# Minibinder design review: a Shewanella phosphatase

The target is a serine/threonine protein phosphatase from Shewanella, or possibly one domain of it. Its site is a largely hydrophobic helical surface bordered by charged residues, many of them arginines.

Target sequence: MTTSAIQTVIDQLLSTKKGERVVSFEFEGNRYWLKQTEQLTGAMRWLKSKPHESLQLEIETLLTLAHKGAPVPELVSYGEGYLVVADVGSPVNYWLANSPSDVQLTQILQDSGTALAKLHQQGLAHGRPALRDICWKAGKVAFIDFEANQRDDDITAQQQRDLLVYIHSLYRYIGPYPEKVEPAITAYRSAGGEALWQACQQKMRGWQWLNYLIAPLKTIGGKDLRPIYWLLKHFA

Starting binder sequence: MDLKKLLYLYKKYSKDKGLRKRFLRAFRRFLSQFYSPEEIEEDFGAYFYSDDDELFMPLFFQFAFLYYLYYGDEDFESYF

This is the structural model for those sequences.
């Protein structure tokens, strides 16, 4: 059986970089990430349950999500004790800090909102789609770090929580600027998310009283408390 | 989440310094799922070291809201 050219490189890395948990490499102008089981020694090997099983679960999760059409990193190779994924770019919060233009940043935010809506239209949920878990590269969005624990059997409720977490994360990283947040939300609503957005709006009506309590504190407090005010105001 | 239940829990946890500390430990544990210890101290340190009721009250209800965002209608007190 003929080994592909990229697999030849991967096999060399498995030999020369044995024990390195994460290795990046380039092949034909594209970046890839090799993940391996960490080398455990002595008592540590005895104490840890099974790092090989953790990596196997990640492989199975990526294959399952890709089969369902979710935008996840492409799994280009895997085997016992390793996996290789194509690079999916930087998370959206990185782009917020390092974007070369406002036009590009608006496009990245719109792409992330569209991708979340499409994920939900496929009957899926991320679980906690904060901006650090949404990657963008050359117009393409991929989600990472899908929630392993299911907290709710109702997928619609999980998707509503996804949207609320996403909007909270937008305000956390963008700051108190609704006009900069709006393009992502408009993109979500336009890409099939309108019903879920309206359901979230109805749920947030029950929480609007909180804004009267915290309005004097909107410029005080930490990065995760300040966005509560703006999230609730956005739905008001 | 039932506003009457939240008010009851607030009164319960605000009255007793031991219960207040238990609540604050739960909040720190919640935040540690997302943030480093350094980020938690930088962003929330004032809340963890203050006995000020004016600061605790909005924190309590803001944590209840954040818990609702991530866990929905699951029993909030059971997290403590």
């Amino acid at each position: 059986m003929t080994t592909s050219a990229i697999q030849t490189v991967i096999d060399q890395l498995l030999s020369t970089k044995k024990g390195e948990r994460v290795v990046s490499f380039e092949f034909e102008g594209n970046r890839y990430w090799l993940k391996q089981t960490e080398q455990l020694t002595g008592a540590m090997r005895w104490l840890k349950s099974k790092p090989h099983e953790s990596l196997q679960l990640e492989i199975e999760t990526l294959l399952t999500l890709a089969h369902k059409g979710a935008p996840v990193p492409e799994l280009v190779s895997y085997g016992e004790g390793y996996l290789v994924v194509a690079d999916v770019g930087s998370p959206v919060n990185y782009w917020l800090a390092n974007s070369p233009s406002d036009v590009q940043l608006t496009q990245i935010l719109q792409d992330s909102g569209t991708a979340l809506a499409k994920l939900h239209q496929q009957g899926l949920a991320h679980g906690r789609p904060a901006l650090r878990d949404i990657c963008w590269k050359a117009g393409k969005v991929a989600f990472i770090d899908f929630e392993a624990n299911q907290r709710d059997d109702d997928i619609t409720a999980q998707q509503q929580r996804d949207l609320l977490v996403y909007i909270h994360s937008l305000y956390r990283y963008i700051g108190p600027y609704p006009e900069k947040v709006e393009p992502a939300i408009t993109a979500y609503r336009s890409a099939g998310g309108e019903a879920l957005w309206q359901a979230c709006q109805q749920k947030m009506r029950g929480w609007q009283w909180l804004n009267y309590l915290i309005a004097p504190l909107k410029t005080i407090g930490g990065k995760d408390l300040r966005p509560i005010y703006w999230l609730l105001k956005h739905f008001a | 989440m039932d506003l009457k239940k939240l008010l009851y829990l607030y009164k319960k946890y605000s009255k007793d310094k031991g219960l207040r500390k238990r609540f604050l430990r739960a909040f720190r544990r919640f935040l540690s799922q997302f943030y480093s210890p350094e980020e938690i101290e930088e962003d929330f340190g004032a809340y963890f070291y203050s006995d000020d009721d004016e600061l605790f009250m909005p924190l309590f209800f803001q944590f209840a809201f954040l818990y609702y965002l991530y866990y929905g209608d699951e029993d909030f007190e059971s997290y403590f």

Structures and outcomes alike come from comparing computed models, with nothing measured. Each variant is built on the template, the best design so far. The binder has 80 residues, so higher numbers belong to the target, and lower ones to the binder unless stated.

## Helix 4 and its flanking contacts

Asp43Asn + Tyr47Leu + Glu74Leu replaces a tyrosine resting on target Leu225 and acids that graze Lys223 and Arg151. The model expects binding to hold, and the template stays. Leu47 has no steady contact, while Leu74 and binder Met1 reach Trp207, so losses and gains may cancel.

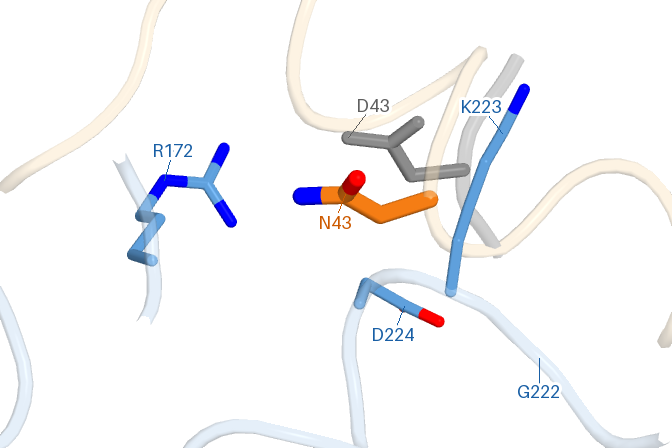
Asp43Asn near target Arg172, Lys223 and Asp224, with the old side chain gray, the new one orange and target residues blue. Only one of the repeated predictions is pictured each time, with dashes for its possible hydrogen bonds; the discussion ignores those that don't recur across predictions.

Phe34Leu + Tyr68Phe + Glu74Leu changes the ring on target Arg128, the ring on Met204 and Trp207, and the acid near Arg151. Computed against the template, the outcome is flat. Phe68 keeps Trp207 and meets Lys203, suggesting that the tyrosine hydroxyl is dispensable.

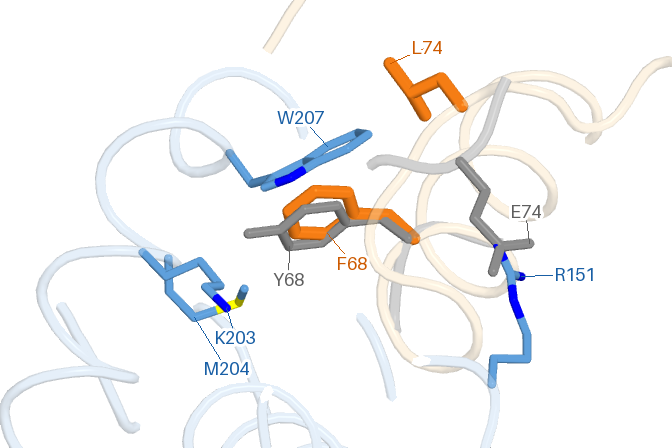
Tyr68Phe + Glu74Leu with target Arg151, Lys203, Met204 and Trp207.

Tyr35Phe + Leu66Phe + Gly72Val alters a tyrosine hydrogen-bonded to target Arg172, a leucine on His168 and Ile228, and a glycine near Arg161. The predicted outcome for target engagement is a large loss. Phe35 moves to His168, and Phe66 keeps the leucine's partners. The missing hydrogen bond, crowding at 66 or a stiffer loop could each contribute.

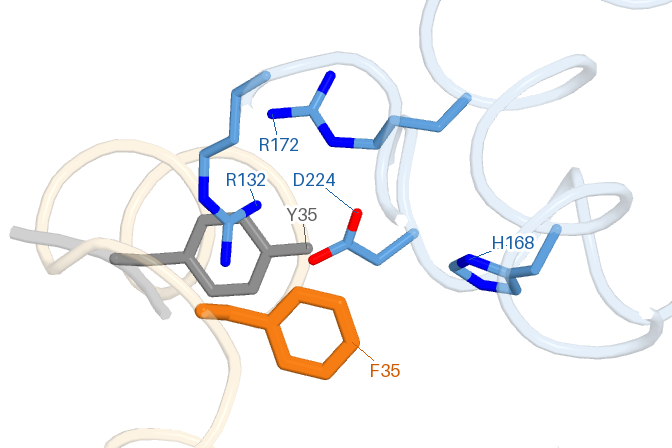
Tyr35Phe with target His168, Arg172 and Asp224.

Phe61Val + Gln62Ala + Tyr71Arg + Glu74Arg changes the ring on target Trp209 and Leu213, the glutamine on Ile214, Leu225 and Ile228, and two residues near Arg151. With these in the binder, predicted affinity falls. Val61 reaches only Leu210, Ala62 makes faint contact, and Arg74 sits close to Arg151. Reduced packing and charge repulsion are both plausible causes.

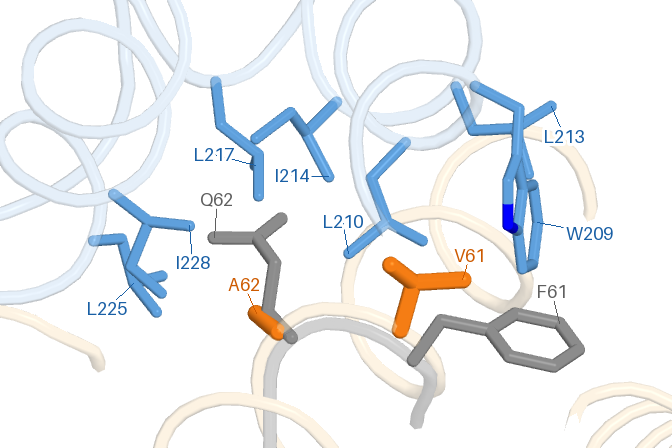
Phe61Val + Gln62Ala with target Trp209, Leu210, Leu213, Leu225 and Ile228.

Pro58Tyr + Phe65Ile + Gly72Glu replaces a proline on target Leu217, a ring nested among Met204, Trp207, Leu210, Ile228 and Leu232, and the glycine near Arg161. The model expects binding to fall sharply. Tyr58 adds contacts and Glu72 pairs with Lys203, but Ile65 loses Met204 and Leu232. An underfilled pocket may outweigh the gains around it.

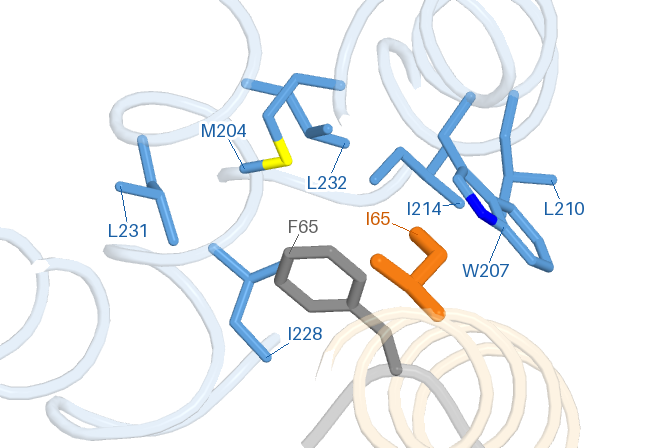
Phe65Ile among target Met204, Trp207, Leu210, Ile228 and Leu232.

Leu3Lys + Phe61Leu + Leu69Ile + Tyr70His changes two residues on target Trp209, a leucine on Leu164 and His168, and a tyrosine contacting Arg128, Arg151 and Val165. The computed outcome is positive for binding, and this variant becomes the template. Lys3 and Ile69 keep the old partners, Leu61 trades Leu213 for Leu210, and His70 retains only Val165. These contacts do not explain the gain.

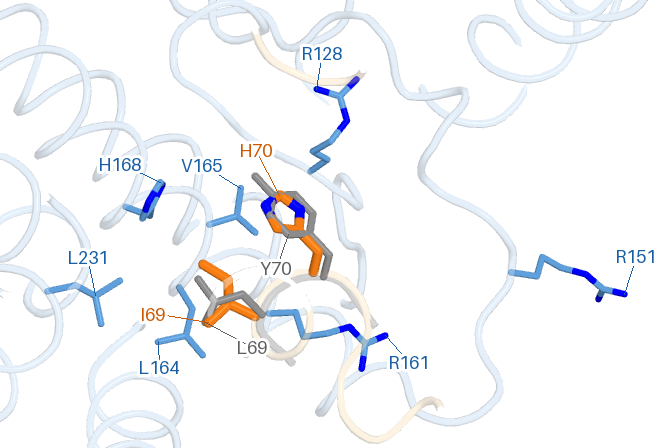
Leu69Ile + Tyr70His with target Arg128, Arg151, Leu164, Val165 and His168.

## Helix 2 and the arginine-rich rim

Lys3Phe + Phe34Gln + Pro58Ile replaces side chains lying against target Trp209, Arg128 and Leu217, respectively. Predicted engagement is essentially unchanged. Gln34 leaves Arg128 but keeps a backbone hydrogen bond with Arg132, and Ile58 adds Leu225. These positions appear to accept varied chemistry.

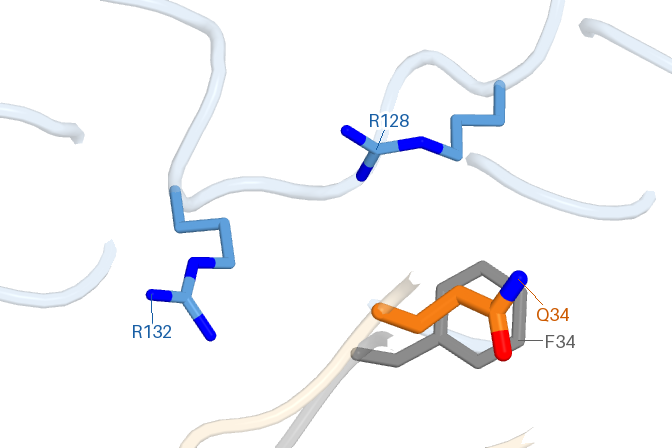
Phe34Gln with target Arg128 and Arg132.

Leu6Met + Tyr35Ile + Tyr68Arg changes a leucine on target Trp207 and Trp209, the tyrosine on Arg172, and the tyrosine on Met204 and Trp207. When these go into the binder, predicted affinity drops steeply. Met6 and Ile35 keep the same partners, but Arg68 loses Met204, and binder Phe65 and Ile69 also shed contacts. A charge at 68 may unsettle the hydrophobic patch.

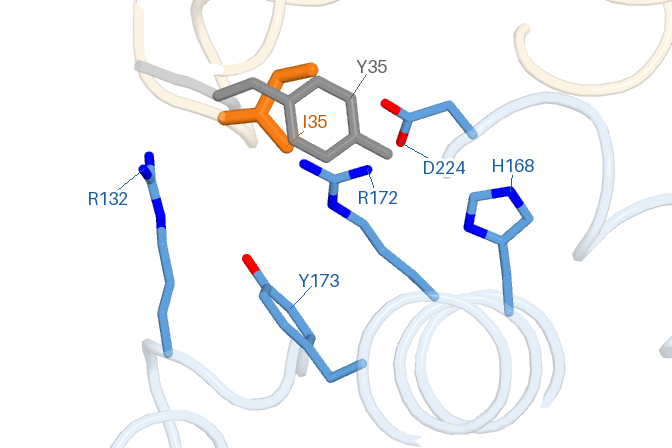
Tyr35Ile with target His168, Arg172 and Tyr173.

Gln33Glu + Ser36Thr + Tyr71Leu alters a glutamine grazing target Arg128 and Arg132, a serine without a steady partner, and a tyrosine brushing Arg161. The model expects binding to rise, and all three substitutions are carried forward. Glu33 forms a salt bridge with Arg151, Leu71 lies against that same arginine, and Thr36 meets Arg132. Binder Glu42 also pairs with Arg172, so better charge matching is a likely contributor.

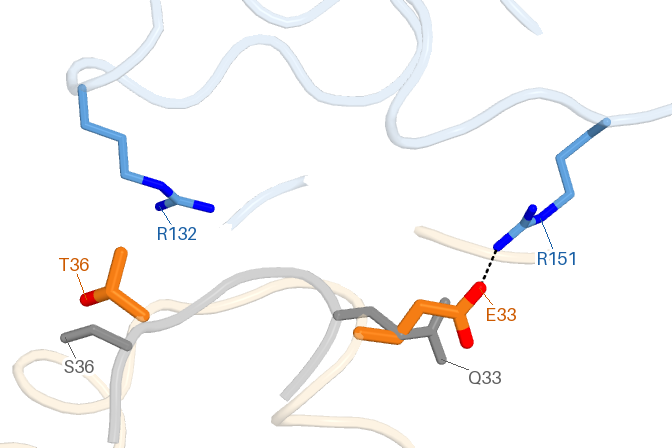
Gln33Glu + Ser36Thr with target Arg132 and Arg151, the old binder laid onto the new pose.

## The hydrophobic face of helix 4

Leu66Gln + Tyr68Arg + Leu71Ile changes the leucine on target His168, the ring on Met204 and Trp207, and the leucine on Arg151. Computed against the template, the outcome is strongly negative. Gln66 and Ile71 make only glancing contacts, while Arg68 again loses Met204 and now sits near Lys203. Looser packing and like-charge repulsion probably combine.

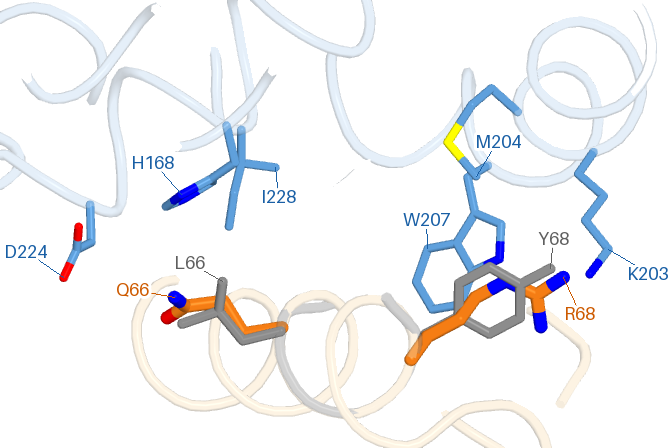
Leu66Gln + Tyr68Arg with target His168, Lys203, Met204 and Trp207.

Lys3Leu + Arg22Lys + Gln62Phe replaces the lysine on target Trp209, an arginine with no steady contact, and the glutamine on Asp224, Leu225 and Ile228. The predicted result for engagement is little change. Phe62 keeps Leu225 and Ile228 but leaves Asp224, so a ring seems to fit without clear benefit.

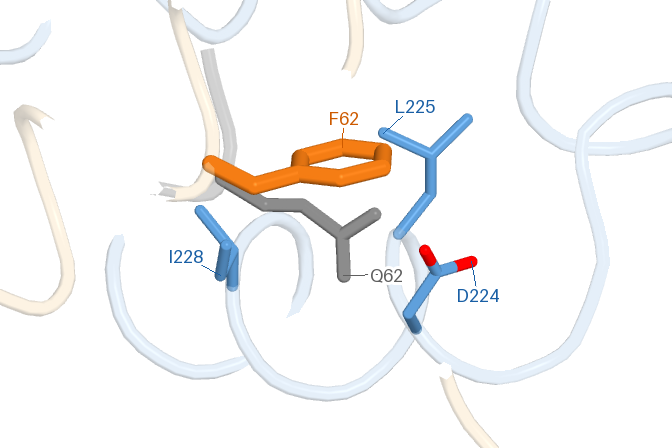
Gln62Phe with target Asp224, Leu225 and Ile228.

Leu61Trp + Phe65Trp + Ile69Tyr enlarges the leucine on target Leu210, the ring in the pocket beside Trp207, and the isoleucine on Leu164, Val165 and His168. With these in place, predicted affinity falls greatly. The model cannot place the binder reliably, so no new contacts can be read. Together the larger rings may exceed the space available.

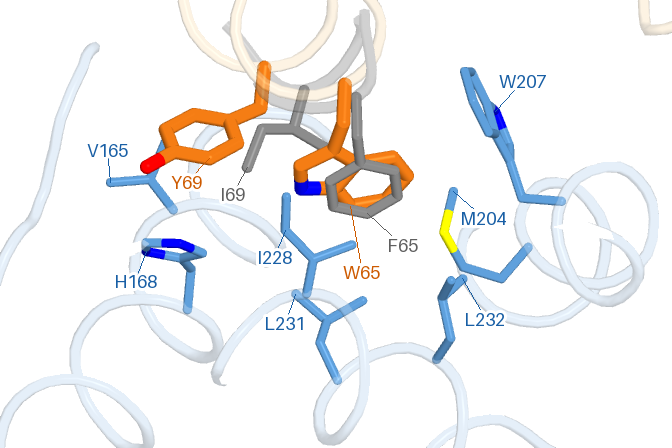
Phe65Trp + Ile69Tyr with target Val165, His168, Met204 and Trp207.

Pro37Gln + Ile69Ser + His70Met + Leu71Trp changes a proline on target Lys48, the same isoleucine, a histidine contacting Arg161 and Val165, and the leucine on Arg151. The model expects far weaker binding. The pose shifts, Ser69 only skims the surface, and Met70 takes over Leu164, Val165 and His168. A small polar residue at 69 may fail to keep the helix seated.

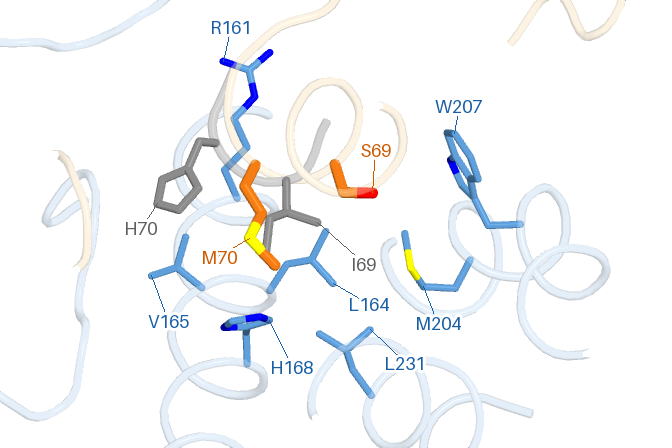
Ile69Ser + His70Met with target Arg161, Leu164, Val165 and His168.

## The loops around target Arg132 and Asp224

Glu33Leu + Glu39Asp + Leu66Phe alters the acid paired with target Arg151, the acid bonded to Arg132 and Tyr173, and the leucine on His168. Against the template, the computed outcome is heavily negative. Leu33 has no steady partner, Asp39 keeps Arg132 but loses Tyr173, and Phe66 stays on His168. Lost polar bonds may be responsible, though Leu66Phe now features in two large losses.

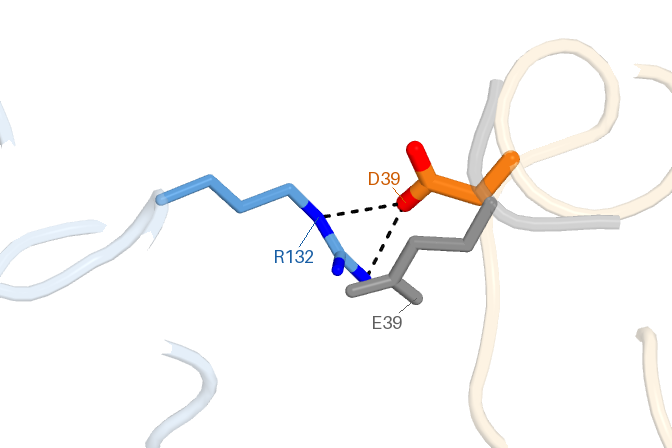
Glu39Asp with target Arg132, the old binder laid onto the new pose.

Lys3Ile + Pro37Ser + Pro58Glu replaces the lysine on target Trp209, the proline on target Lys48 and a proline now only grazing Leu225. Predicted engagement stays about level. Ile3 keeps Trp209, Ser37 loses contact, and Glu58 lies against Leu217 and Thr219. These peripheral changes may be minor or may offset each other.

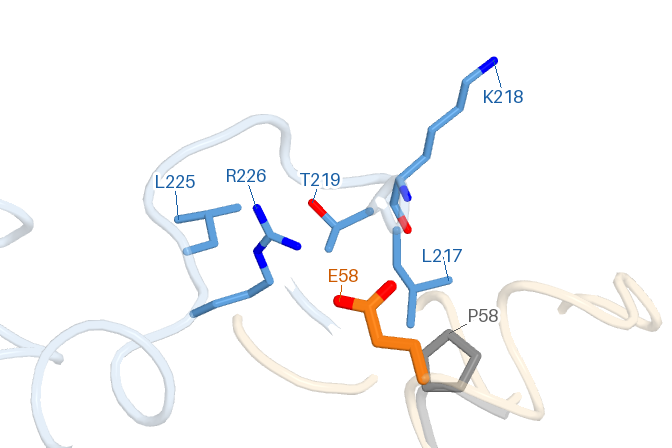
Pro58Glu with target Leu217, Thr219 and Leu225.

Phe34Tyr + Ala46Lys + Gln62Asn changes the ring on target Arg128 and Arg151, an alanine with no steady contact, and the glutamine on Asp224, Leu225 and Ile228. When these enter the binder, predicted affinity rises, and the variant becomes the template. Tyr34 stays on Arg128, while Asp224 gains a salt bridge from Lys46 and a hydrogen bond from Asn62. Satisfying that aspartate is the likeliest reason, although no substitution is tested alone.

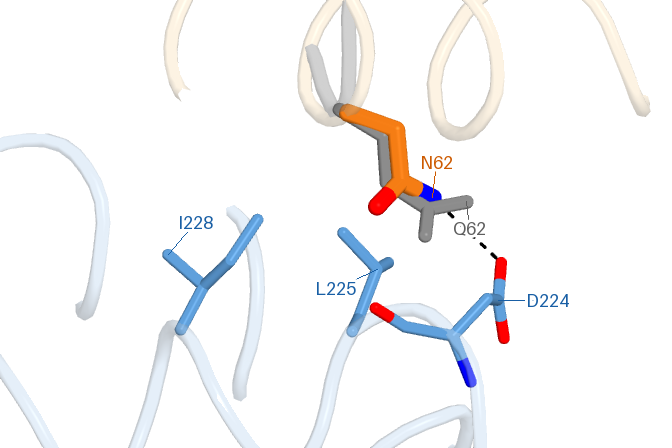
Gln62Asn with target Asp224, Leu225 and Ile228.

Glu33Gln + Tyr34Trp + Ile69Ala alters two residues now contacting target Arg128 and the isoleucine on Leu164, Val165 and His168. The predicted outcome for engagement is a loss. Trp34 keeps the tyrosine's contacts, Gln33 loses a backbone hydrogen bond with Arg128, and Ala69 reaches only Leu164. As with serine, too little bulk at 69 is a reasonable suspect.

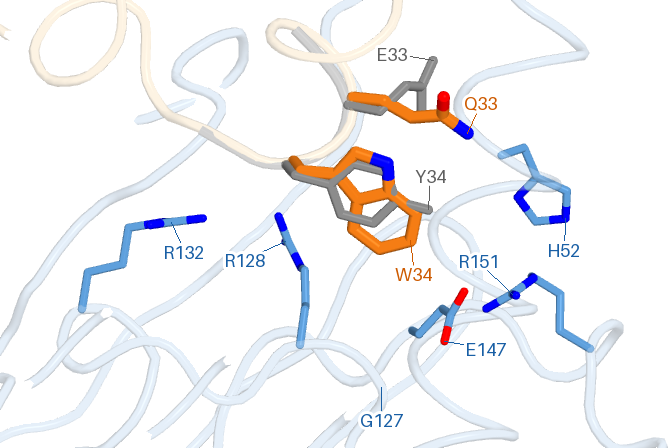
Glu33Gln + Tyr34Trp with target Arg128, Arg132 and Arg151.

## The whole interface

The best design combines Leu3Lys + Phe61Leu + Leu69Ile + Tyr70His, then Gln33Glu + Ser36Thr + Tyr71Leu, then Phe34Tyr + Ala46Lys + Gln62Asn. Its interface is confidently modelled, and its predicted binding is far better than that of the start.

Final binder sequence: MDKKKLLYLYKKYSKDKGLRKRFLRAFRRFLSEYYTPEEIEEDFGKYFYSDDDELFMPLFLNFAFLYYIHLGDEDFESYF

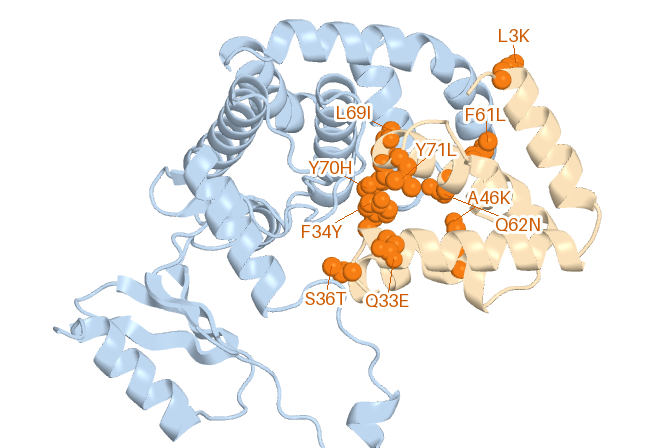
The final complex, with the target pale blue, the binder pale orange and side chains that differ from the start as orange spheres.

Because substitutions always come in groups, preferences at single positions are inferences. The predictions favor a closely fitted hydrophobic face on helix 4. Phe65 fills the pocket formed by target Met204, Trp207, Leu210, Ile228, Leu231 and Leu232. Around it belong leucine at 66 against His168, tyrosine or phenylalanine at 68 against Trp207, and a medium aliphatic residue such as isoleucine at 69 against Leu164, Val165 and His168.

At the rim, the predictions favor complementary charge and hydrogen bonding. Binder Glu39, Glu42 and Asp43 face target Arg132 and Arg172, while Lys46, Tyr47 and Asn62 engage Asp224. Positions 3, 34 and 58 appear permissive.

The predictions argue against resizing Phe65, replacing Leu66 with phenylalanine or glutamine, and putting a very small residue or a bulky ring at 69. Replacing Tyr35 or Gly72 also accompanies predicted losses, as does placing arginine beside target Lys203 or Arg151.